The target was a DUF3568 family protein from a Deltaproteobacteria bacterium, or possibly one domain of it. The site was a helical stretch near its C-terminus, where hydrophobic side chains lay among acidic ones.

Target sequence: MGKSKAVGWAALLLMLAGGCAGLEPVSQKDMESRIYDAPYELVFKAVVSVLEQKGHRITKAEREQGLIDTEPVEVKYRRVRISAEVRPVGKQRTEVRARIELAERGLMGSTYKPEPPKMTMYDDLFTEIELQVYREHFLKIERK

The starting design was a three-helix minibinder of 77 residues: DEIDEIIKALFQLAEVLIDLAESGKISPEEAEIYIDVLREQLEEAADNDDDDEEHEKKFRFIYRMLQLLEKKIKRKQ

The predicted pose of the binder on its target:
């Protein structure tokens, strides 16, 4: 019986200790990117799936370049477009850089005006991707 | 083999729980109770495992799914 397995569970619990979103300033670069502990193909698939689940129509999904683009989604007075770049940074590490383009118009207005997306919009997107990465990872192992 | 079936059942239950919580069919308070129950069952199964490396990965993924769901639920409260 290996002692490392008991340590493995403790390590898993420790890896999840950083779930509290503090009021401390986060680097602007960190807001638009996140690294996932998963291989490139799995992360690329997860990003596409999440964008489709959110109702975005994929207009570009270039696997070789890691580029994903979507058609703007308009609901009432808000327009949202999400694009992403997926890039390997290691064998089991993949970076996703996302750009959320948000625009709004008034009830009587005919013109959408750009608005900066909030940090929570990025955090929500990357968290949804993380959840999808875990789902895809589990299913990949099950098929073996 | 029995552990494999337990792992599969826990994964399916976690997926169902996520769907119910995200669709609003259960309250945040109910979801927290189910998360706690599933987390306990997951930890018990892992303690009874024979140090299988693939089993450990599957336990970890399910555990992280539950943690992410809990984070989402607490943020909305």
């Amino acid at each position: 019986m290996g002692k490392s397995k008991a340590v493995g569970w403790a390590a898993l619990l420790l890896m999840l200790a950083g779930g509290c979103a503090g009021l401390e300033p986060v680097s602007q670069k960190d807001m638009e990117s996140r690294i996932y502990d998963a291989p490139y193909e799995l992360v690329f698939k997860a990003v596409v799936s999440v964008l489709e689940q959110k109702g975005h129509r994929i207009t570009k999904a270039e696997r070789e370049q890691g580029l994903i683009d979507t058609e703007p989604v308009e609901v009432k007075y808000r327009r949202v477009r999400i694009s992403a770049e997926v890039r390997p940074v290691g064998k089991q590490r993949t970076e996703v850089r996302a750009r959320i383009e948000l625009a709004e118009r008034g009830l009587m207005g005919s013109t959408y005006k750009p608005e900066p997306p909030k940090m929570t919009m990025y955090d929500d997107l990357f968290t949804e991707i993380e959840l999808q990465v875990y789902r895809e990872h589990f299913l990949k192992i099950e098929r073996k | 083999d029995e552990i494999d079936e337990i792992i599969k059942a826990l994964f399916q239950l976690a997926e169902v729980l996520i769907d119910l919580a995200e669709s609003g069919k259960i309250s945040p308070e109910e979801a927290e109770i189910y998360i706690d129950v599933l987390r306990e069952q997951l930890e018990e199964a892992a303690d009874n495992d024979d140090d299988d490396e693939e089993h450990e990965k599957k336990f970890r993924f399910i555990y992280r799914m539950l943690q992410l769901l809990e984070k989402k639920i607490k943020r909305k409260q």

Its first and third helices met the target between Asp123 and Lys144, and its second and third also touched the target's N-terminal segment, from Trp9 to Leu16. All structures and binding effects described here were computed, and experiments might show otherwise. Each mutant was compared with the parent sequence, the best design up to that point.

Changing isoleucine 18 to arginine, in the first helix, lowered predicted affinity. The isoleucine had grazed target Leu131 and Arg135, so the change may have put like charges together. The mutant could not be placed reliably on the target.

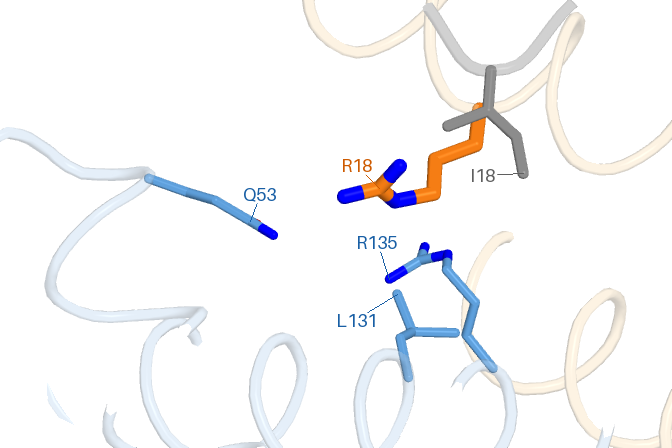
Isoleucine 18 to arginine near target Leu131 and Arg135, with the old side chain gray, the new one orange and target residues blue. Dashes in these pictures mark polar contacts in a single prediction; the discussion ignores those that don't recur across predictions.

The mutant changing phenylalanine 11 to leucine ranked worse. This first-helix ring had rested against target Phe138 and Leu139. Leucine kept the hydrophobic character but yielded no dependable model of the complex, suggesting that size or shape also mattered.

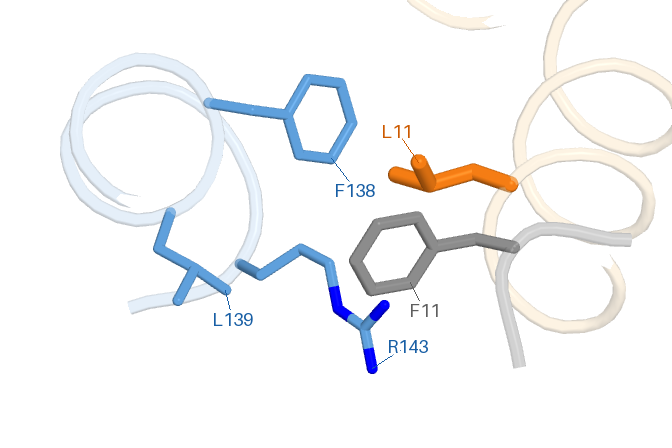
Phenylalanine 11 to leucine beside target Phe138 and Leu139.

Predicted affinity fell when leucine 42 to phenylalanine was combined with phenylalanine 61 to aspartate. Binder Leu42, in the second helix, had only brushed target Trp9, whereas Phe61, in the third, had lain among target Tyr134, His137, Phe138 and Ile141. A carboxylate would suit that largely nonpolar surface poorly, although the changes were not separated and the mutant's placement was uncertain.

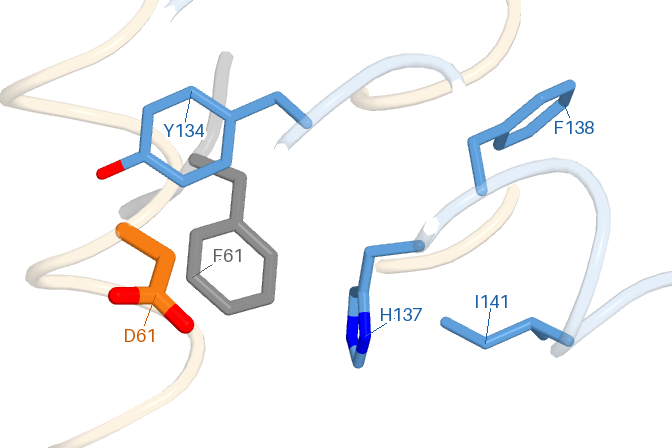
Phenylalanine 61 to aspartate among target Tyr134, His137, Phe138 and Ile141.

Tyrosine 63 to glutamate, in the third helix, was predicted to diminish binding. The tyrosine had covered target Trp9, Leu13 and Leu16, which offered nothing to offset a negative charge. No reliable binding arrangement emerged.

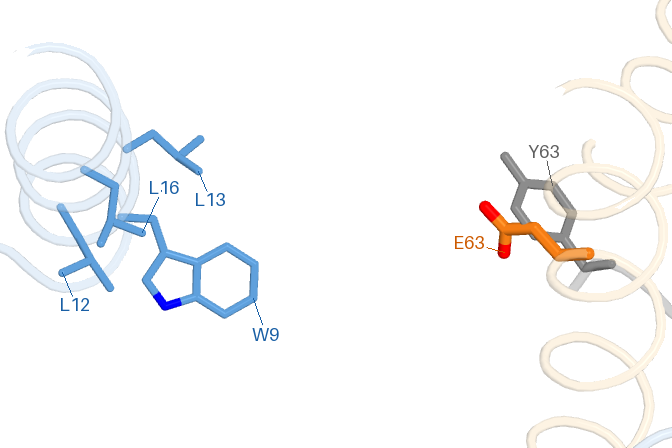
Tyrosine 63 to glutamate facing target Trp9, Leu13 and Leu16.

With glutamate 54 changed to aspartate, predicted affinity rose, and this mutant became the parent sequence. Early in the third helix, the shorter acid kept the contact with target Ile141 and the salt bridge to target Lys144. Elsewhere, binder Lys8 gained a salt bridge to target Glu142 and binder Phe59 left target Trp9, so the benefit may have been indirect.

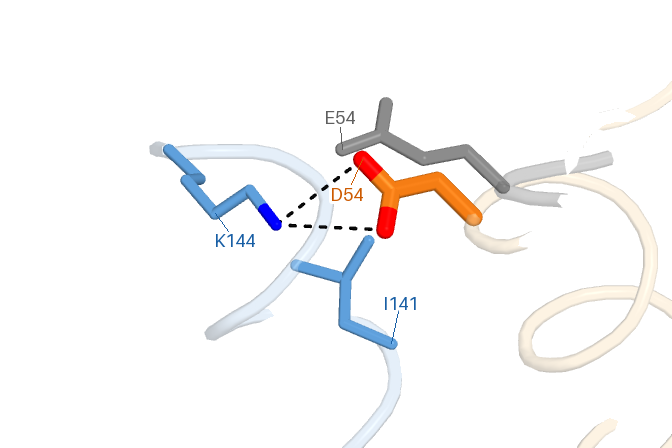
Glutamate 54 to aspartate near target Ile141 and Lys144.

Together, alanine 46 to lysine and arginine 64 to lysine increased predicted affinity greatly, and both were carried forward. Position 46, in the second helix, gave up target Trp9, while position 64, in the third, left target Leu16 but stayed against Tyr134. The binder shifted, and its Glu15 took over from its Phe11 against target Arg135. Loosening the hold on the N-terminal segment may have let it settle better on the helical site, though neither change was tested alone.

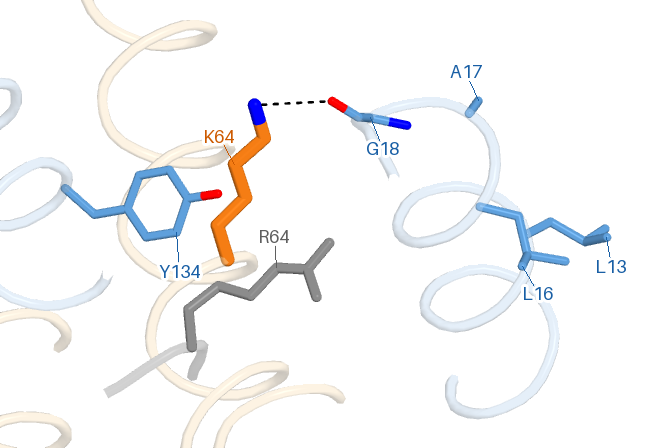
Arginine 64 to lysine with target Leu16 and Tyr134.

The next mutant combined phenylalanine 11 to aspartate, glutamate 43 to valine, lysine 58 to phenylalanine and arginine 75 to tyrosine, and it ranked far worse. Binder Glu43 had made no lasting contact, but the other changes removed the ring against target Phe138 and Leu139, the bridge from Lys58 to target Glu142, and the bridges from Arg75 to target Asp123 and Asp124. Any of these losses could explain why no credible complex was obtained.

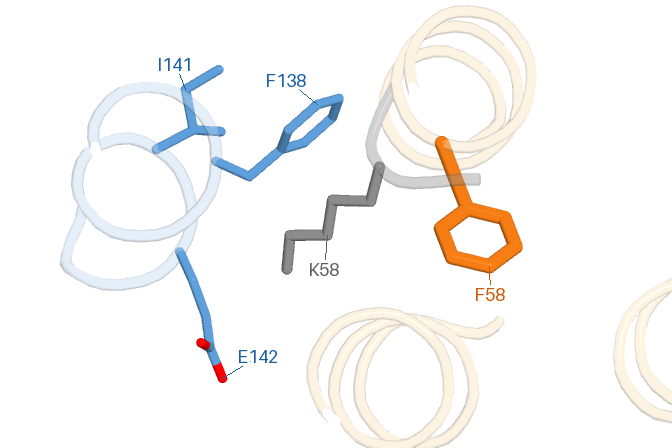
Lysine 58 to phenylalanine beside target Phe138, Ile141 and Glu142.

Glutamate 40 to aspartate left predicted affinity essentially unchanged and was not kept. Neither acid engaged the target from this second-helix position, although the binder moved and its Lys8 came to lie against target Glu142.

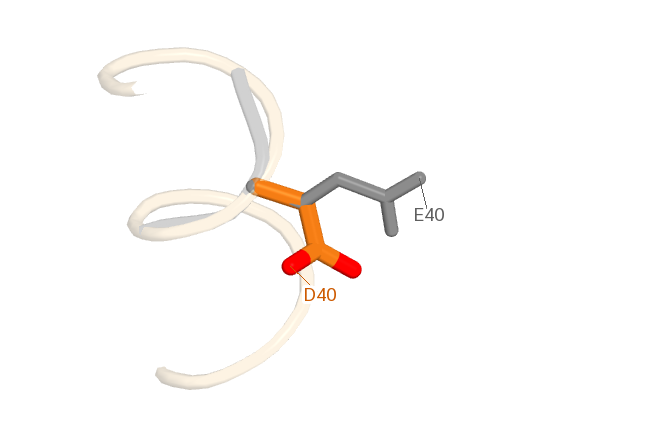
Glutamate 40 to aspartate, with the old binder laid onto the new pose and no target residue close enough to draw.

When glutamate 40 to aspartate was joined by glutamate 43 to aspartate, lysine 46 to aspartate and lysine 58 to tyrosine, predicted affinity fell sharply. Only binder Lys58 had held the target, with its hydrocarbon stem along Phe138 and Ile141 and its amine paired with Glu142. Tyrosine could not supply that charge, but the aspartates, poor helix formers, may also have weakened the second helix. The mutant's position on the target was unresolved.

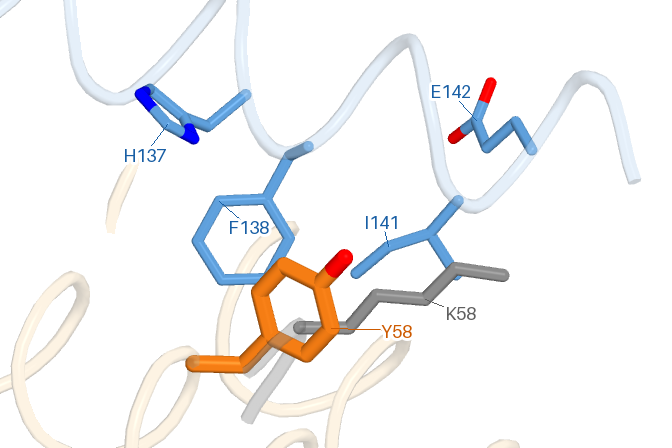
Lysine 58 to tyrosine near target Phe138, Ile141 and Glu142.

Phenylalanine 61 to tyrosine was predicted to boost binding and entered the parent sequence. The ring still met target Tyr134, His137, Phe138 and Ile141. A hydroxyl might suit the polar edges of the target's tyrosine and histidine, but no new contact accounted for the gain.

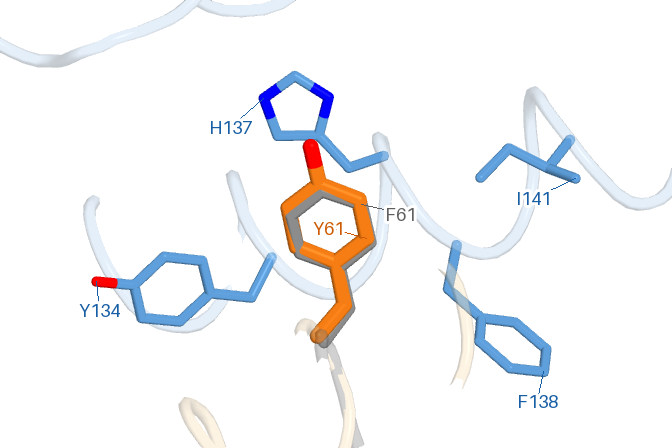
Phenylalanine 61 to tyrosine among target Tyr134, His137, Phe138 and Ile141.

Pairing glutamate 22 to aspartate with leucine 68 to lysine produced a large decrease in predicted affinity. In the third helix, the lysine formed a salt bridge with target Glu130, reached Thr127 and stayed on Leu131, but lost Tyr134. In the first helix, positions 22 and 18 lost target Leu131, and Glu15 no longer lay against target Arg135. The new bridge apparently did not repay the lost packing.

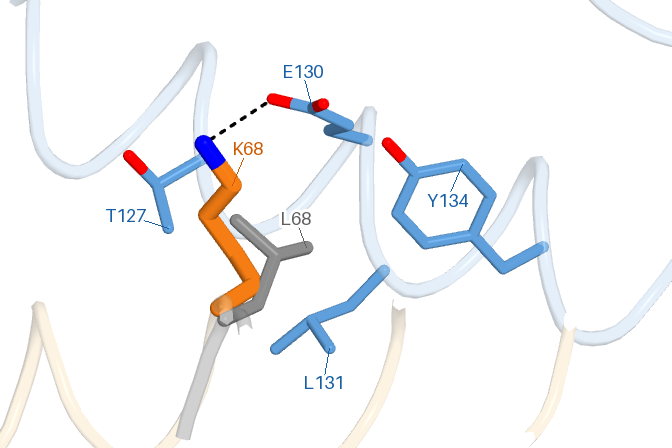
Leucine 68 to lysine beside target Thr127, Glu130, Leu131 and Tyr134.

A mutant carrying leucine 10 to isoleucine, glutamate 22 to phenylalanine, arginine 39 to methionine and lysine 72 to tyrosine ranked better, and all four changes were retained. Where glutamate had only skimmed target Leu131, Phe22 lay against both Leu131 and Glu128. Binder Tyr72 lightly touched target Asp124 and Thr127, while positions 10 and 39 stayed out of the interface. Binder Lys76 gained a bridge to target Asp124, and binder Leu68 traded target Tyr134 for Thr127. Better coverage of this end of the site plausibly outweighed binder Tyr61 leaving target Phe138 and binder Asp4 approaching the like-charged target Glu142, but no change could be credited individually.

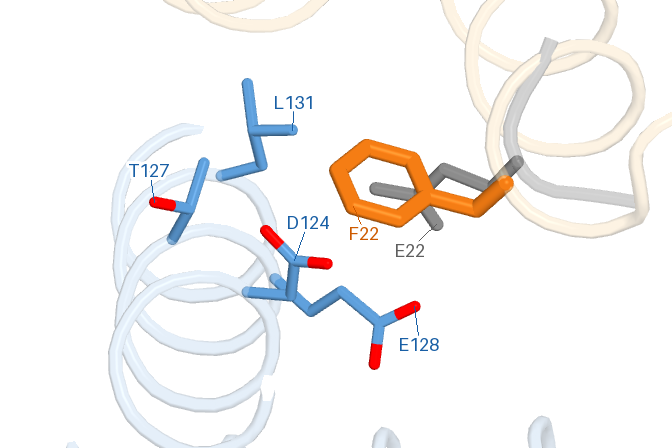
Glutamate 22 to phenylalanine near target Glu128 and Leu131, with the old binder laid onto the new pose.

Predicted affinity dropped steeply on changing phenylalanine 11 to isoleucine. The ring had by then spanned target Arg135, Phe138 and Leu139, whereas isoleucine met only Phe138 and Glu142. The binder shifted, making contacts elsewhere but losing those from its Ile7 to target Phe138 and its Lys8 to target Glu142. As with leucine, an aliphatic side chain seemed unable to replace the broad ring.

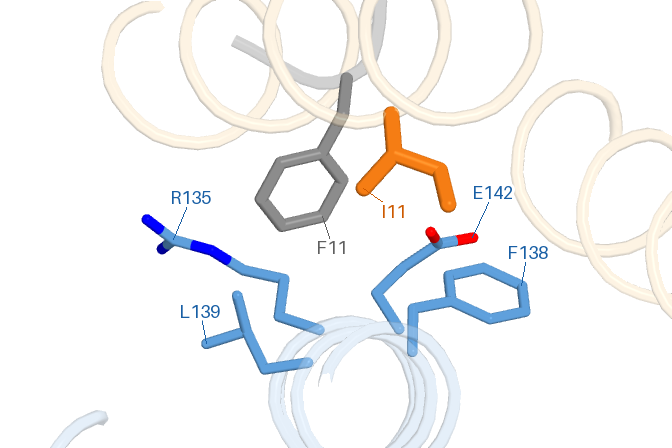
Phenylalanine 11 to isoleucine with target Arg135, Phe138, Leu139 and Glu142.

Phenylalanine 11 to asparagine, glutamate 15 to leucine, aspartate 54 to glutamate and leucine 69 to tyrosine were together predicted to diminish binding greatly. In a shifted complex, binder Asn11 kept only target Phe138, Leu15 touched target Arg135 without the former salt bridge, and Glu54 made only slight contact with target Ile141. Binder Tyr69 lay more firmly on target Leu131, apparently without compensating.

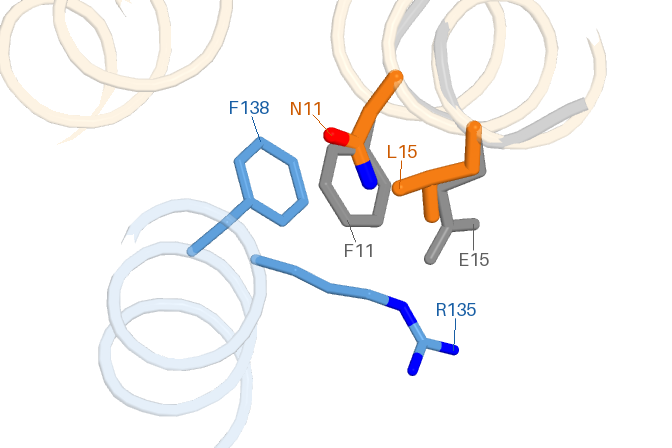
Phenylalanine 11 to asparagine and glutamate 15 to leucine near target Arg135 and Phe138, with the old binder laid onto the new pose.

The mutant changing isoleucine 62 to phenylalanine ranked far worse. This third-helix position still touched target Phe138, but the binder moved, its Lys8 losing the bridge to target Glu142 and its Ile18 trading target Leu131 for Arg135. The ring was probably too bulky for the space.

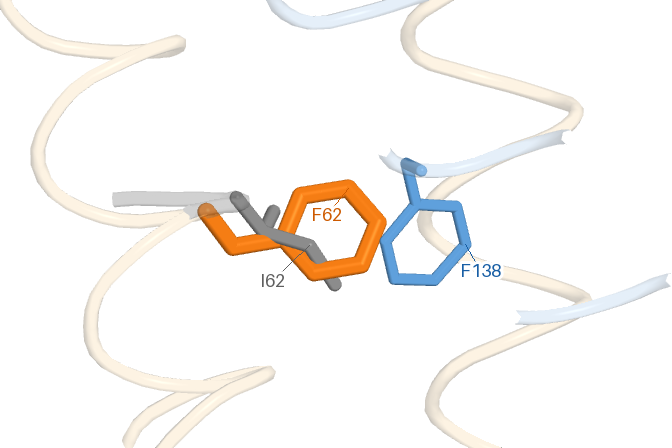
Isoleucine 62 to phenylalanine against target Phe138, with the old binder laid onto the new pose.

Combining phenylalanine 11 to tyrosine, lysine 57 to glutamine, isoleucine 62 to valine and lysine 76 to leucine made little difference to predicted affinity, and the parent sequence stood. Binder Tyr11 preserved the contacts with target Arg135, Phe138 and Leu139, Gln57 stayed on target Ile141, and Val62 stayed on target Phe138. Position 76 lost its bridge to target Asp124, while binder Leu68 regained target Tyr134. The changes appeared tolerated, although opposing effects could have cancelled.

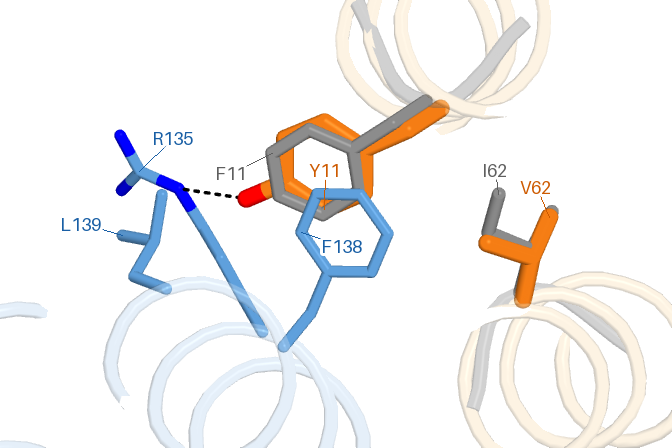
Phenylalanine 11 to tyrosine and isoleucine 62 to valine beside target Arg135, Phe138 and Leu139.

Leucine 68 to valine ranked about level with the parent sequence and was not adopted. Valine kept target Glu130 and Leu131 and exchanged Thr127 for Tyr134, while binder Tyr61 recovered target Phe138. Either aliphatic side chain seemed adequate here.

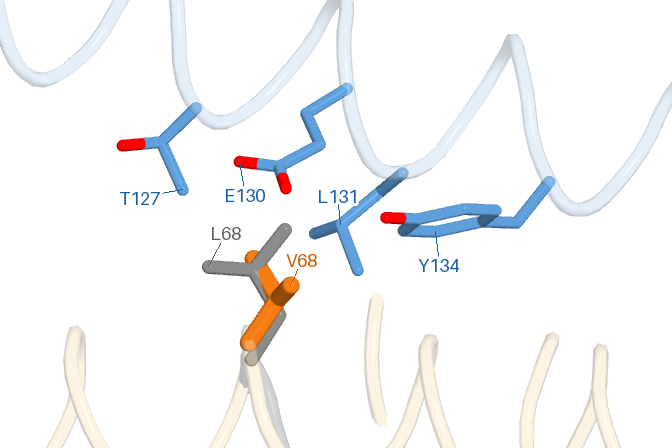
Leucine 68 to valine among target Thr127, Glu130, Leu131 and Tyr134.

With lysine 8 changed to arginine and phenylalanine 11 to histidine, predicted affinity decreased markedly. The arginine kept the salt bridge to target Glu142 but no longer lay against that side chain, and the histidine held target Phe138 while losing Arg135 and Leu139. The smaller, more polar ring was the likelier cause, given the other variants at position 11, but it was not isolated.

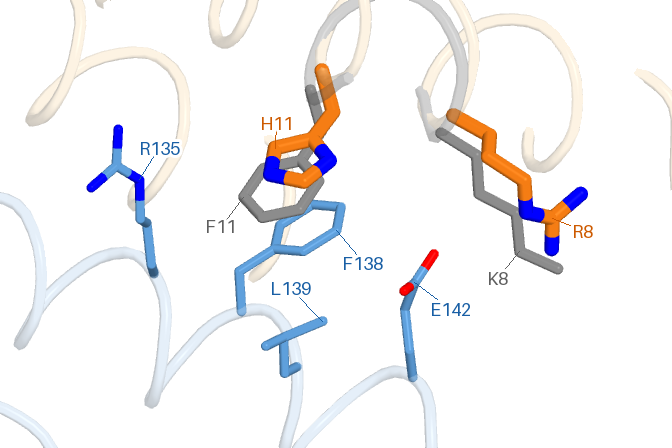
Lysine 8 to arginine and phenylalanine 11 to histidine with target Arg135, Phe138, Leu139 and Glu142.

Aspartate 50 to glycine had no appreciable effect on predicted affinity and was not retained. The position lay in a loop and made no persistent contact with the target in either form.

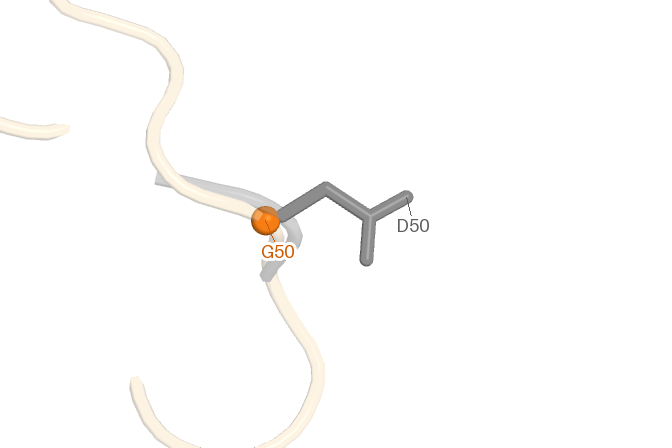
Aspartate 50 to glycine, with the old binder laid onto the new pose and no target residue close enough to draw.

The best design overall was therefore the mutant that introduced Phe22, which ranked far better than the starting design. It carried Ile10, Phe22, Met39, Lys46, Asp54, Tyr61, Lys64 and Tyr72, and its confidently modelled interface lay on the helical site, without the initial N-terminal contacts.

Final sequence: DEIDEIIKAIFQLAEVLIDLAFSGKISPEEAEIYIDVLMEQLEEAKDNDDDDEDHEKKFRYIYKMLQLLEKYIKRKQ

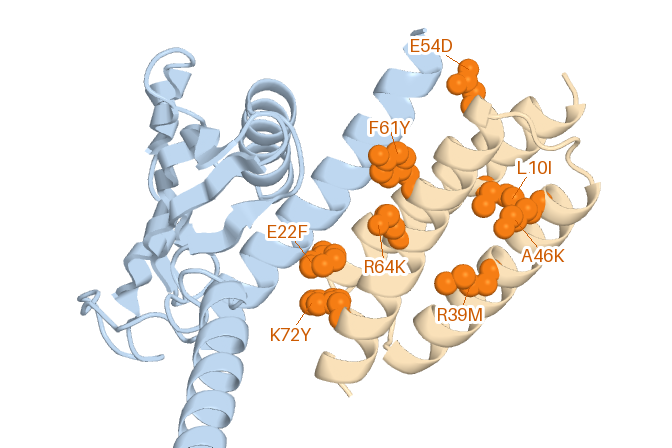
The final complex, with the target pale blue, the binder pale orange and side chains differing from the start shown as orange spheres.

The predictions favored a binder whose first and third helices covered the target's hydrophobic strip from Leu131 to Ile141. Binder position 11 called for a large aromatic ring across target Arg135, Phe138 and Leu139, with phenylalanine or apparently tyrosine serving, and position 61 favored tyrosine beside target Tyr134, His137 and Ile141. Compact aliphatic residues suited position 62, against target Phe138, and position 68, against target Leu131, which binder Ile18, Phe22 and Met65 also covered. Aspartate was preferred to glutamate at position 54. Complementary charges bordered the strip, with binder Lys8 and Lys58 at target Glu142, Glu15 at target Arg135, and Arg75 and Lys76 at target Asp124, although the Lys76 bridge appeared dispensable. The predictions argued against smaller or nonaromatic residues at position 11, added bulk at 62 and arginine at 18. Less certainly, because those changes came with others, they also disfavored charge at 61 or 68 and the replacement of Lys58 with a ring.